Engineer: The target is a bacterial HEPN domain-containing protein: MTSAYDRWSEQAHYDLKTAQAMMESGRYLYVLFCCQQSVEKMLKALIAQRTQEFPPRLHNLIRLADAAGIKLEEDMADFLRELSAYYIQTRYPEEIADLSSQVKDRAAQEILTKTEGVILWLSSMK

The starting nanobody is: QVQLVESGGGSVQAGGSLRLSCAASGRTSSTKVFAWFRQAPGKERENVAVIQKVFGSTYYAESVKGRFTISRDNAKNTVYLQMNSLKPEDTAVYYCAAGKTVYYWPDIESSVDYWGQGTQVTVSS

Folding the sequences together gives this model.
Amino acid sequence: MTSAYDRWSEQAHYDLKTAQAMMESGRYLYVLFCCQQSVEKMLKALIAQRTQEFPPRLHNLIRLADAAGIKLEEDMADFLRELSAYYIQTRYPEEIADLSSQVKDRAAQEILTKTEGVILWLSSMK
Amino acid sequence: QVQLVESGGGSVQAGGSLRLSCAASGRTSSTKVFAWFRQAPGKERENVAVIQKVFGSTYYAESVKGRFTISRDNAKNTVYLQMNSLKPEDTAVYYCAAGKTVYYWPDIESSVDYWGQGTQVTVSS
Repeated sequence: MTSAYDRWSEQAHYDLKTAQAMMESGRYLYVLFCCQQSVEKMLKALIAQRTQEFPPRLHNLIRLADAAGIKLEEDMADFLRELSAYYIQTRYPEEIADLSSQVKDRAAQEILTKTEGVILWLSSMK
Repeated sequence: QVQLVESGGGSVQAGGSLRLSCAASGRTSSTKVFAWFRQAPGKERENVAVIQKVFGSTYYAESVKGRFTISRDNAKNTVYLQMNSLKPEDTAVYYCAAGKTVYYWPDIESSVDYWGQGTQVTVSS
């Protein structure tokens, strides 16, 4: 029987692969969105495993990390705050225009690389 | 093109320690992850440890957690595997690996773009 952790973790990795495909296709806003979703779902996997309860319906990655009982190093916490903001920005047309002008190839690649590091770290905490 | 050269293998008695080194050369700027794999006689190659360039995030196979430590020296383009409390079941050829991205599900090995030639580790009882 597939555990709640396994279900959330599987979806988190699917979103990470999607972010990688979007990076290759030059769809940088989708890289941001999928990166945020990947981390969110990995945190929800840990919350479900550790609390045996359905994870909170939150998108704020810092609050989710707190709910999972995870201590974040300062640089990772700064990144998760940034990534949380991108989730909000990618949901609203006015924010998308500003974000699209600022997030290009290099910025999207940096965000993807940082996300891969976070996913690796969260996976090691199972 | 990236070249990976392992060193530090050898024979040691159970309970002993070894430190493996992997020197990376060539066009290493796009390489985001390094890993150690091992293959014991008659067994499939398995991931032992992973280190990601950003945040220094690490992952260890359950069989080595608490005994092995992967680390990286960016100035030397070198990755290390410190192996403590070695057991006979740690006997294997150890391979350094590198890739552009990390892909943990379902198979970390599929993320590997470059392999070293391997170094033998033998742990005697």

Where do they meet?

Analyst: On a helical face of the target. All structures and outcomes here are computational predictions, with no binding measurements behind them. With each chain numbered sequentially, the binder's CDR2 lies along the target's T113 to S124 and reaches D75, M76 and F79. CDR1 touches T113, while CDR3 extends to E10, H13 and K17.

Engineer: The first round makes V54→S, Y103→S and W105→S in the binder. V54 rests on the target's T113 and K114, Y103 hydrogen-bonds to K17, and W105 lies against E10 and H13. What happens?

Analyst: Computed binding goes down sharply, and no reliable pose emerges. Three serines probably give up too much contact surface, though their effects can't be separated here. The starting design remains the parent sequence.

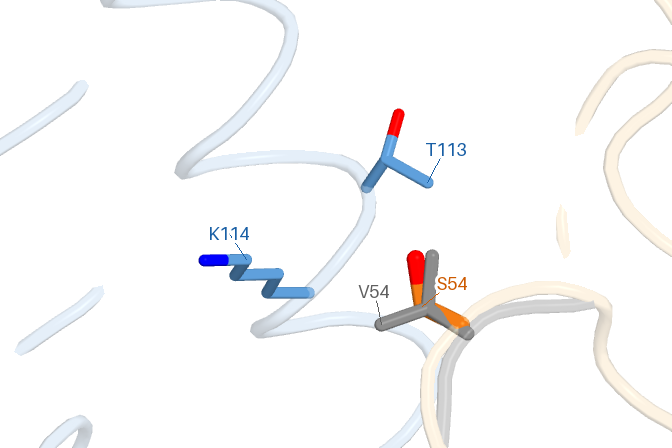
The binder's V54→S beside the target's T113 and K114, with the old side chain gray, the new one orange and target residues blue. Throughout, dashed lines are the polar contacts of just the one model drawn; the text goes by what most predictions agree on, which may be fewer bonds.

Engineer: And V54→S alone, at that same contact with T113 and K114?

Analyst: That too is expected to reduce affinity greatly, leaving the binder's placement uncertain. Valine's methyl groups likely cover nonpolar parts of those target residues in a way a small hydroxyl side chain can't. This substitution could account for the previous loss by itself.

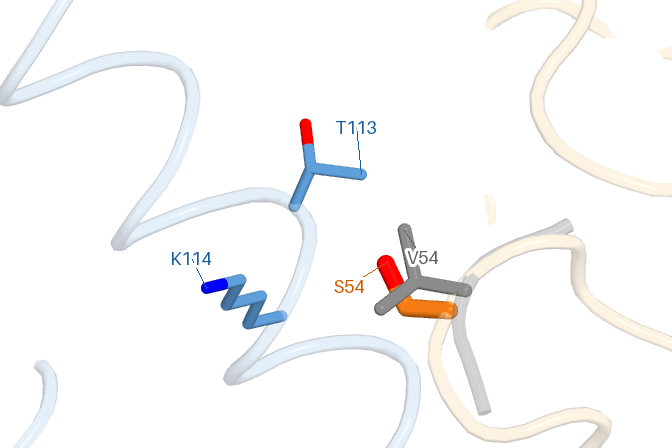
V54→S with the target's T113 and K114.

Engineer: Next come V54→L, S57→G and V102→D. Besides V54's contacts, the binder's S57 hydrogen-bonds to the target's G117 backbone and touches L120 and W121. V102 only grazes Q20, E116 and L120.

Analyst: The predicted effect is strongly negative, with no dependable pose. Glycine removes the hydroxyl, aspartate brings negative charge near E116, and leucine may not fit valine's space. Any of these could contribute.

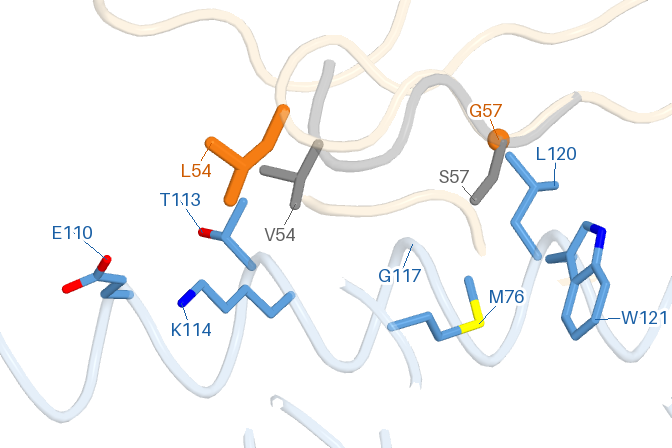
S57→G and V54→L laid onto the parent's pose, near the target's T113, K114, G117 and W121.

Engineer: What about Q52→L, Y103→D and W105→S? The binder's Q52 hydrogen-bonds to the target's T113 backbone and sits against G117, while the two aromatics cover K17, E10 and H13.

Analyst: This variant is predicted to bind far worse and has no convincing placement. Leucine can't make glutamine's hydrogen bond, and two rings disappear at once, so the cause stays ambiguous.

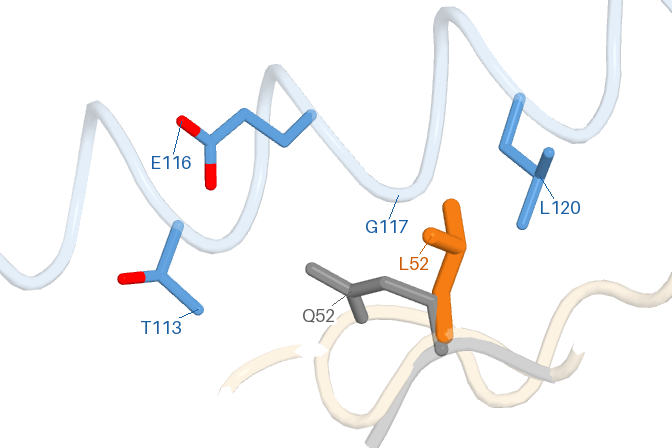
Q52→L laid onto the parent's pose, with the target's T113, E116, G117 and L120.

Engineer: How does T101→S fare? That binder threonine just brushes the target's E116.

Analyst: Computed binding is essentially unchanged. Serine forms a hydrogen bond to E116, but such a bond may gain little if it only replaces bonds to water. The parent sequence keeps its threonine.

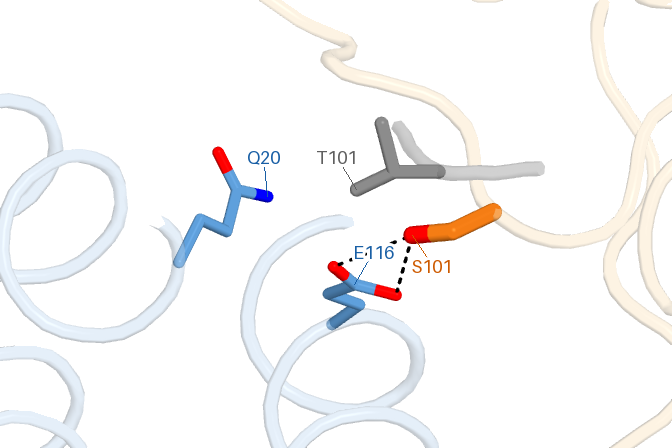
T101→S near the target's Q20 and E116.

Engineer: Now F55→L, S57→T and T58→I. The binder's F55 sits among the target's D75, M76, F79, K114 and V118. S57 bonds to G117, and T58 lightly touches L120 and S124.

Analyst: Together they are expected to reduce affinity substantially, and the pose becomes unreliable. Leucine may fill that largely hydrophobic pocket less well than a flat ring, or threonine's extra methyl may crowd G117. Neither is tested alone.

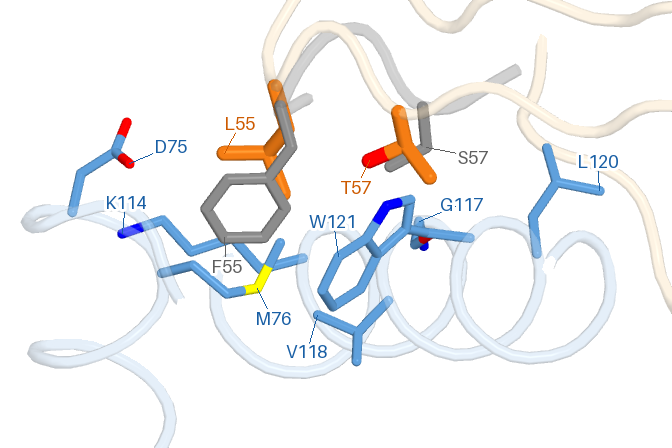
F55→L and S57→T with the target's M76, K114, G117, V118 and W121.

Engineer: Take Y59→H, Y104→M and W105→T. The binder's Y59 lies on the target's L120 and S124, Y104 on H13, I119 and L120, and W105 on E10 and H13.

Analyst: Computed binding drops steeply, with no trustworthy pose. Shrinking three large aromatics plausibly uncovers too much of the surface around L120 and H13, but I can't single one out.

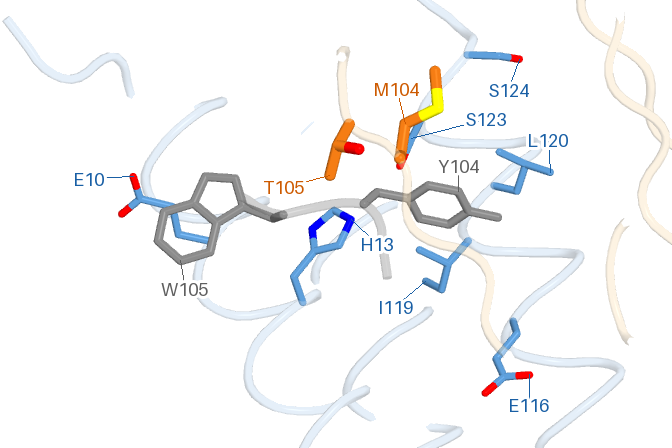
Y104→M and W105→T near the target's E10, H13, I119 and L120.

Engineer: And F55→I, S57→G and Y104→S? Those positions meet the target's M76 and F79 pocket, its G117 backbone, and its H13, I119 and L120, respectively.

Analyst: The predicted effect is again heavily negative, and the binder finds no clear position. Losing two rings and serine's hydroxyl probably weakens several anchoring points together.

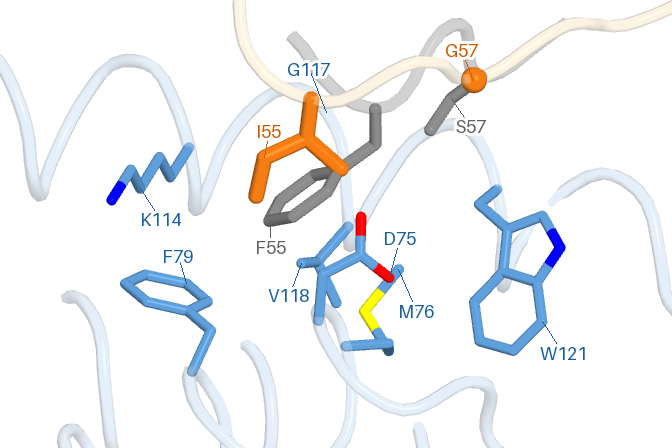
F55→I and S57→G with the target's M76, F79, G117, V118 and W121.

Engineer: What does V50→A do by itself? The binder's valine leans on the target's L120.

Analyst: It is predicted to bind much worse, with no credible pose. Removing just two carbons may leave a gap beside L120 or loosen the support for CDR2. The starting design is still the parent sequence.

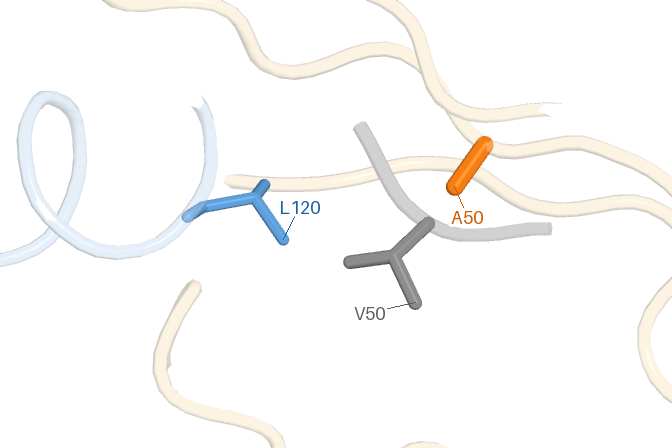
V50→A beside the target's L120.

Engineer: Then K32→Y, Y59→L and Y103→S. The binder's K32 touches the target's T113, Y59 covers L120 and S124, and Y103 bonds to K17.

Analyst: This combination is expected to enhance affinity and becomes the parent sequence. Y32 still meets T113, and L59 keeps both contacts. S103 loses K17 and only skims L16 and Q20, so that hydrogen bond appears dispensable here. A ring may cover T113 better than lysine, and leucine may suit L120, but the credit belongs to the group.

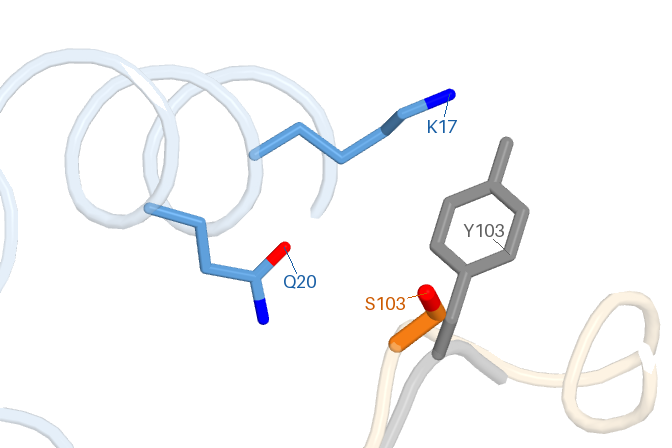
Y103→S near the target's K17 and Q20.

Engineer: On that parent, what about V102→Y? The binder's valine now rests against the target's E116.

Analyst: The predicted effect is neutral. Y102 touches E116 and L120 and makes backbone hydrogen bonds to Q20 and E116, while the binder's V54 regains contact with T113. The added contacts don't explain the flat result, and valine stays.

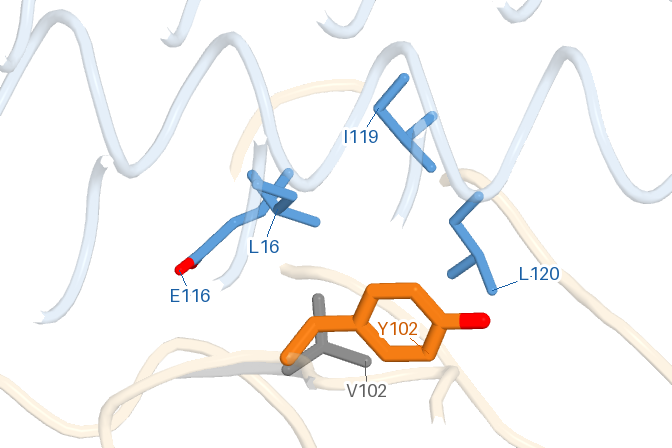
V102→Y among the target's L16, E116, I119 and L120.

Engineer: And L59→R, where the binder's leucine meets the target's L120 and S124?

Analyst: Computed binding goes down. Arginine keeps both contacts and adds S123, and the binder's V50 closes on L120. Its charge has no acidic partner among those residues, however, which probably makes it a poorer neighbor for L120. Leucine stays.

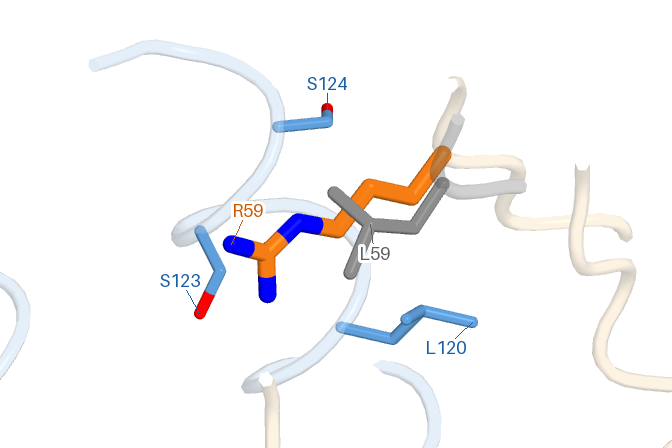
L59→R with the target's L120, S123 and S124.

Engineer: Consider Y32→V, F55→A and V102→T. The binder's Y32 is on the target's T113, V102 is on E116, and F55 contacts D75, M76, F79, K114, G117 and V118.

Analyst: That variant is predicted to bind far worse, and its pose is unresolved. Emptying the pocket that held F55 is a likely cause, although the other two substitutions may share in the loss.

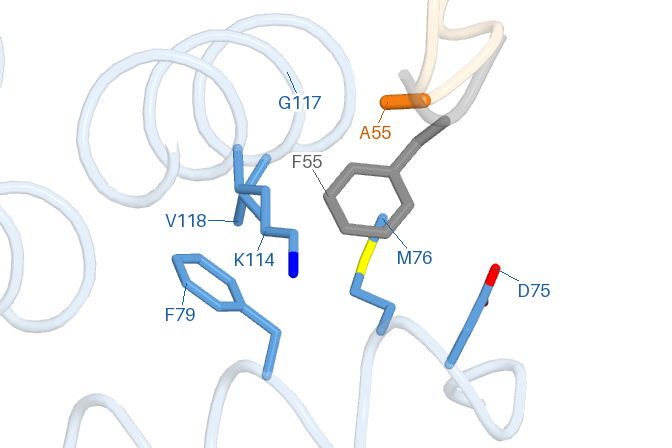
F55→A laid onto the parent's pose, amid the target's D75, M76, F79, K114, G117 and V118.

Engineer: What of V50→I, L59→V and T101→K? In this parent, V50 hardly reaches the target's L120, L59 lies on L120 and S124, and T101 grazes Q20 and E116.

Analyst: The predicted effect is negative, so the parent sequence stands. I50 and the binder's Q52 now press on L120, V59 keeps leucine's partners, and K101 touches Q20 and forms a salt bridge with E24. Those gains don't account for the decline. Perhaps the new branched side chains fit less well around L120.

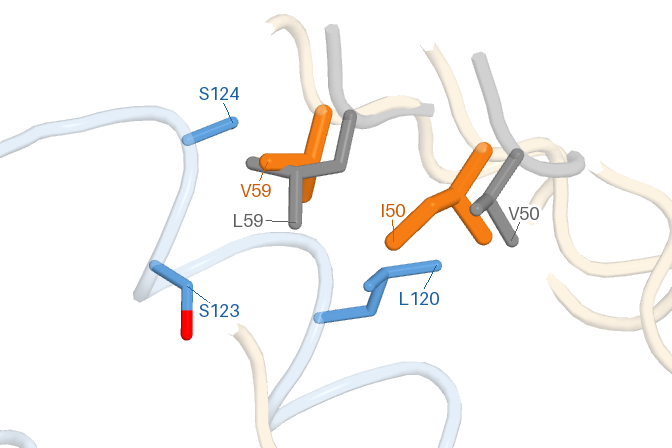
L59→V and V50→I near the target's L120, S123 and S124.

Engineer: And P106→S? That CDR3 proline has no lasting contact with the target.

Analyst: It is expected to enhance affinity and is carried forward. Serine makes no lasting contact either, but its neighbors change: the binder's D107 forms a salt bridge with the target's K17, V102 gains a backbone hydrogen bond to E116, and V50 settles against L120. Releasing proline's backbone constraint probably lets the loop sit better.

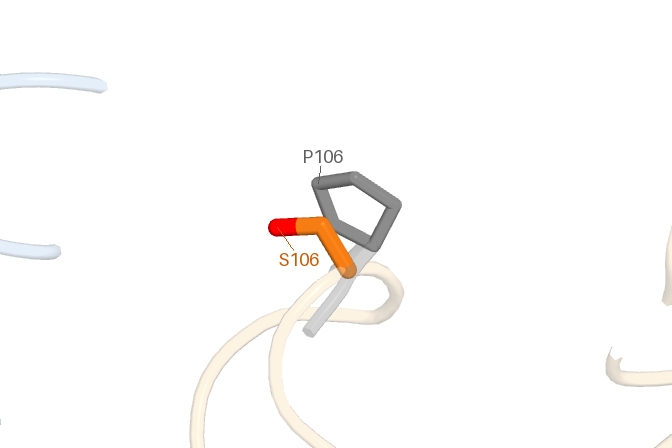
P106→S in the binder, with no target residue close enough to be drawn.

Engineer: Which design comes out best overall?

Analyst: That one, carrying K32→Y, Y59→L, Y103→S and P106→S: QVQLVESGGGSVQAGGSLRLSCAASGRTSSTYVFAWFRQAPGKERENVAVIQKVFGSTLYAESVKGRFTISRDNAKNTVYLQMNSLKPEDTAVYYCAAGKTVSYWSDIESSVDYWGQGTQVTVSS

It is predicted to bind far better than the start, with moderate confidence in the modelled interface.

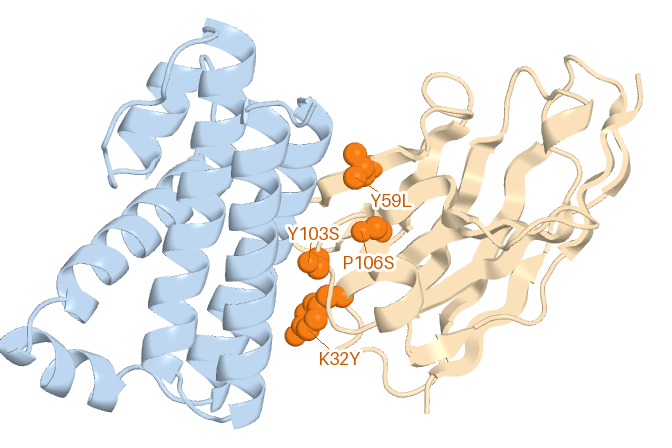
The final complex, with the target pale blue, the binder pale orange and side chains that differ from the start as orange spheres.

Engineer: So what does this target want from a binder?

Analyst: The predictions favor nonpolar cover along the target's T113 to S124 helix, supported by backbone hydrogen bonds. The binder's V50 and V54 have the clearest evidence, since alanine at 50 or serine at 54 is enough to lose the pose. At 59, leucine does better against L120 than arginine, and Y32 covers T113.

They also favor keeping the binder's F55 in the pocket by M76, F79 and V118, Q52 and S57 bonded to the target's backbone, and Y104 against H13, though these are only changed alongside other positions. In CDR3, serine beats proline at 106, apparently helping D107 reach K17, and 103 can be small.

They argue against trimming the nonpolar contacts in CDR2, placing an unpaired charge beside L120, or removing several aromatics together. Extra contacts at 101 or 102 bring no predicted gain on their own.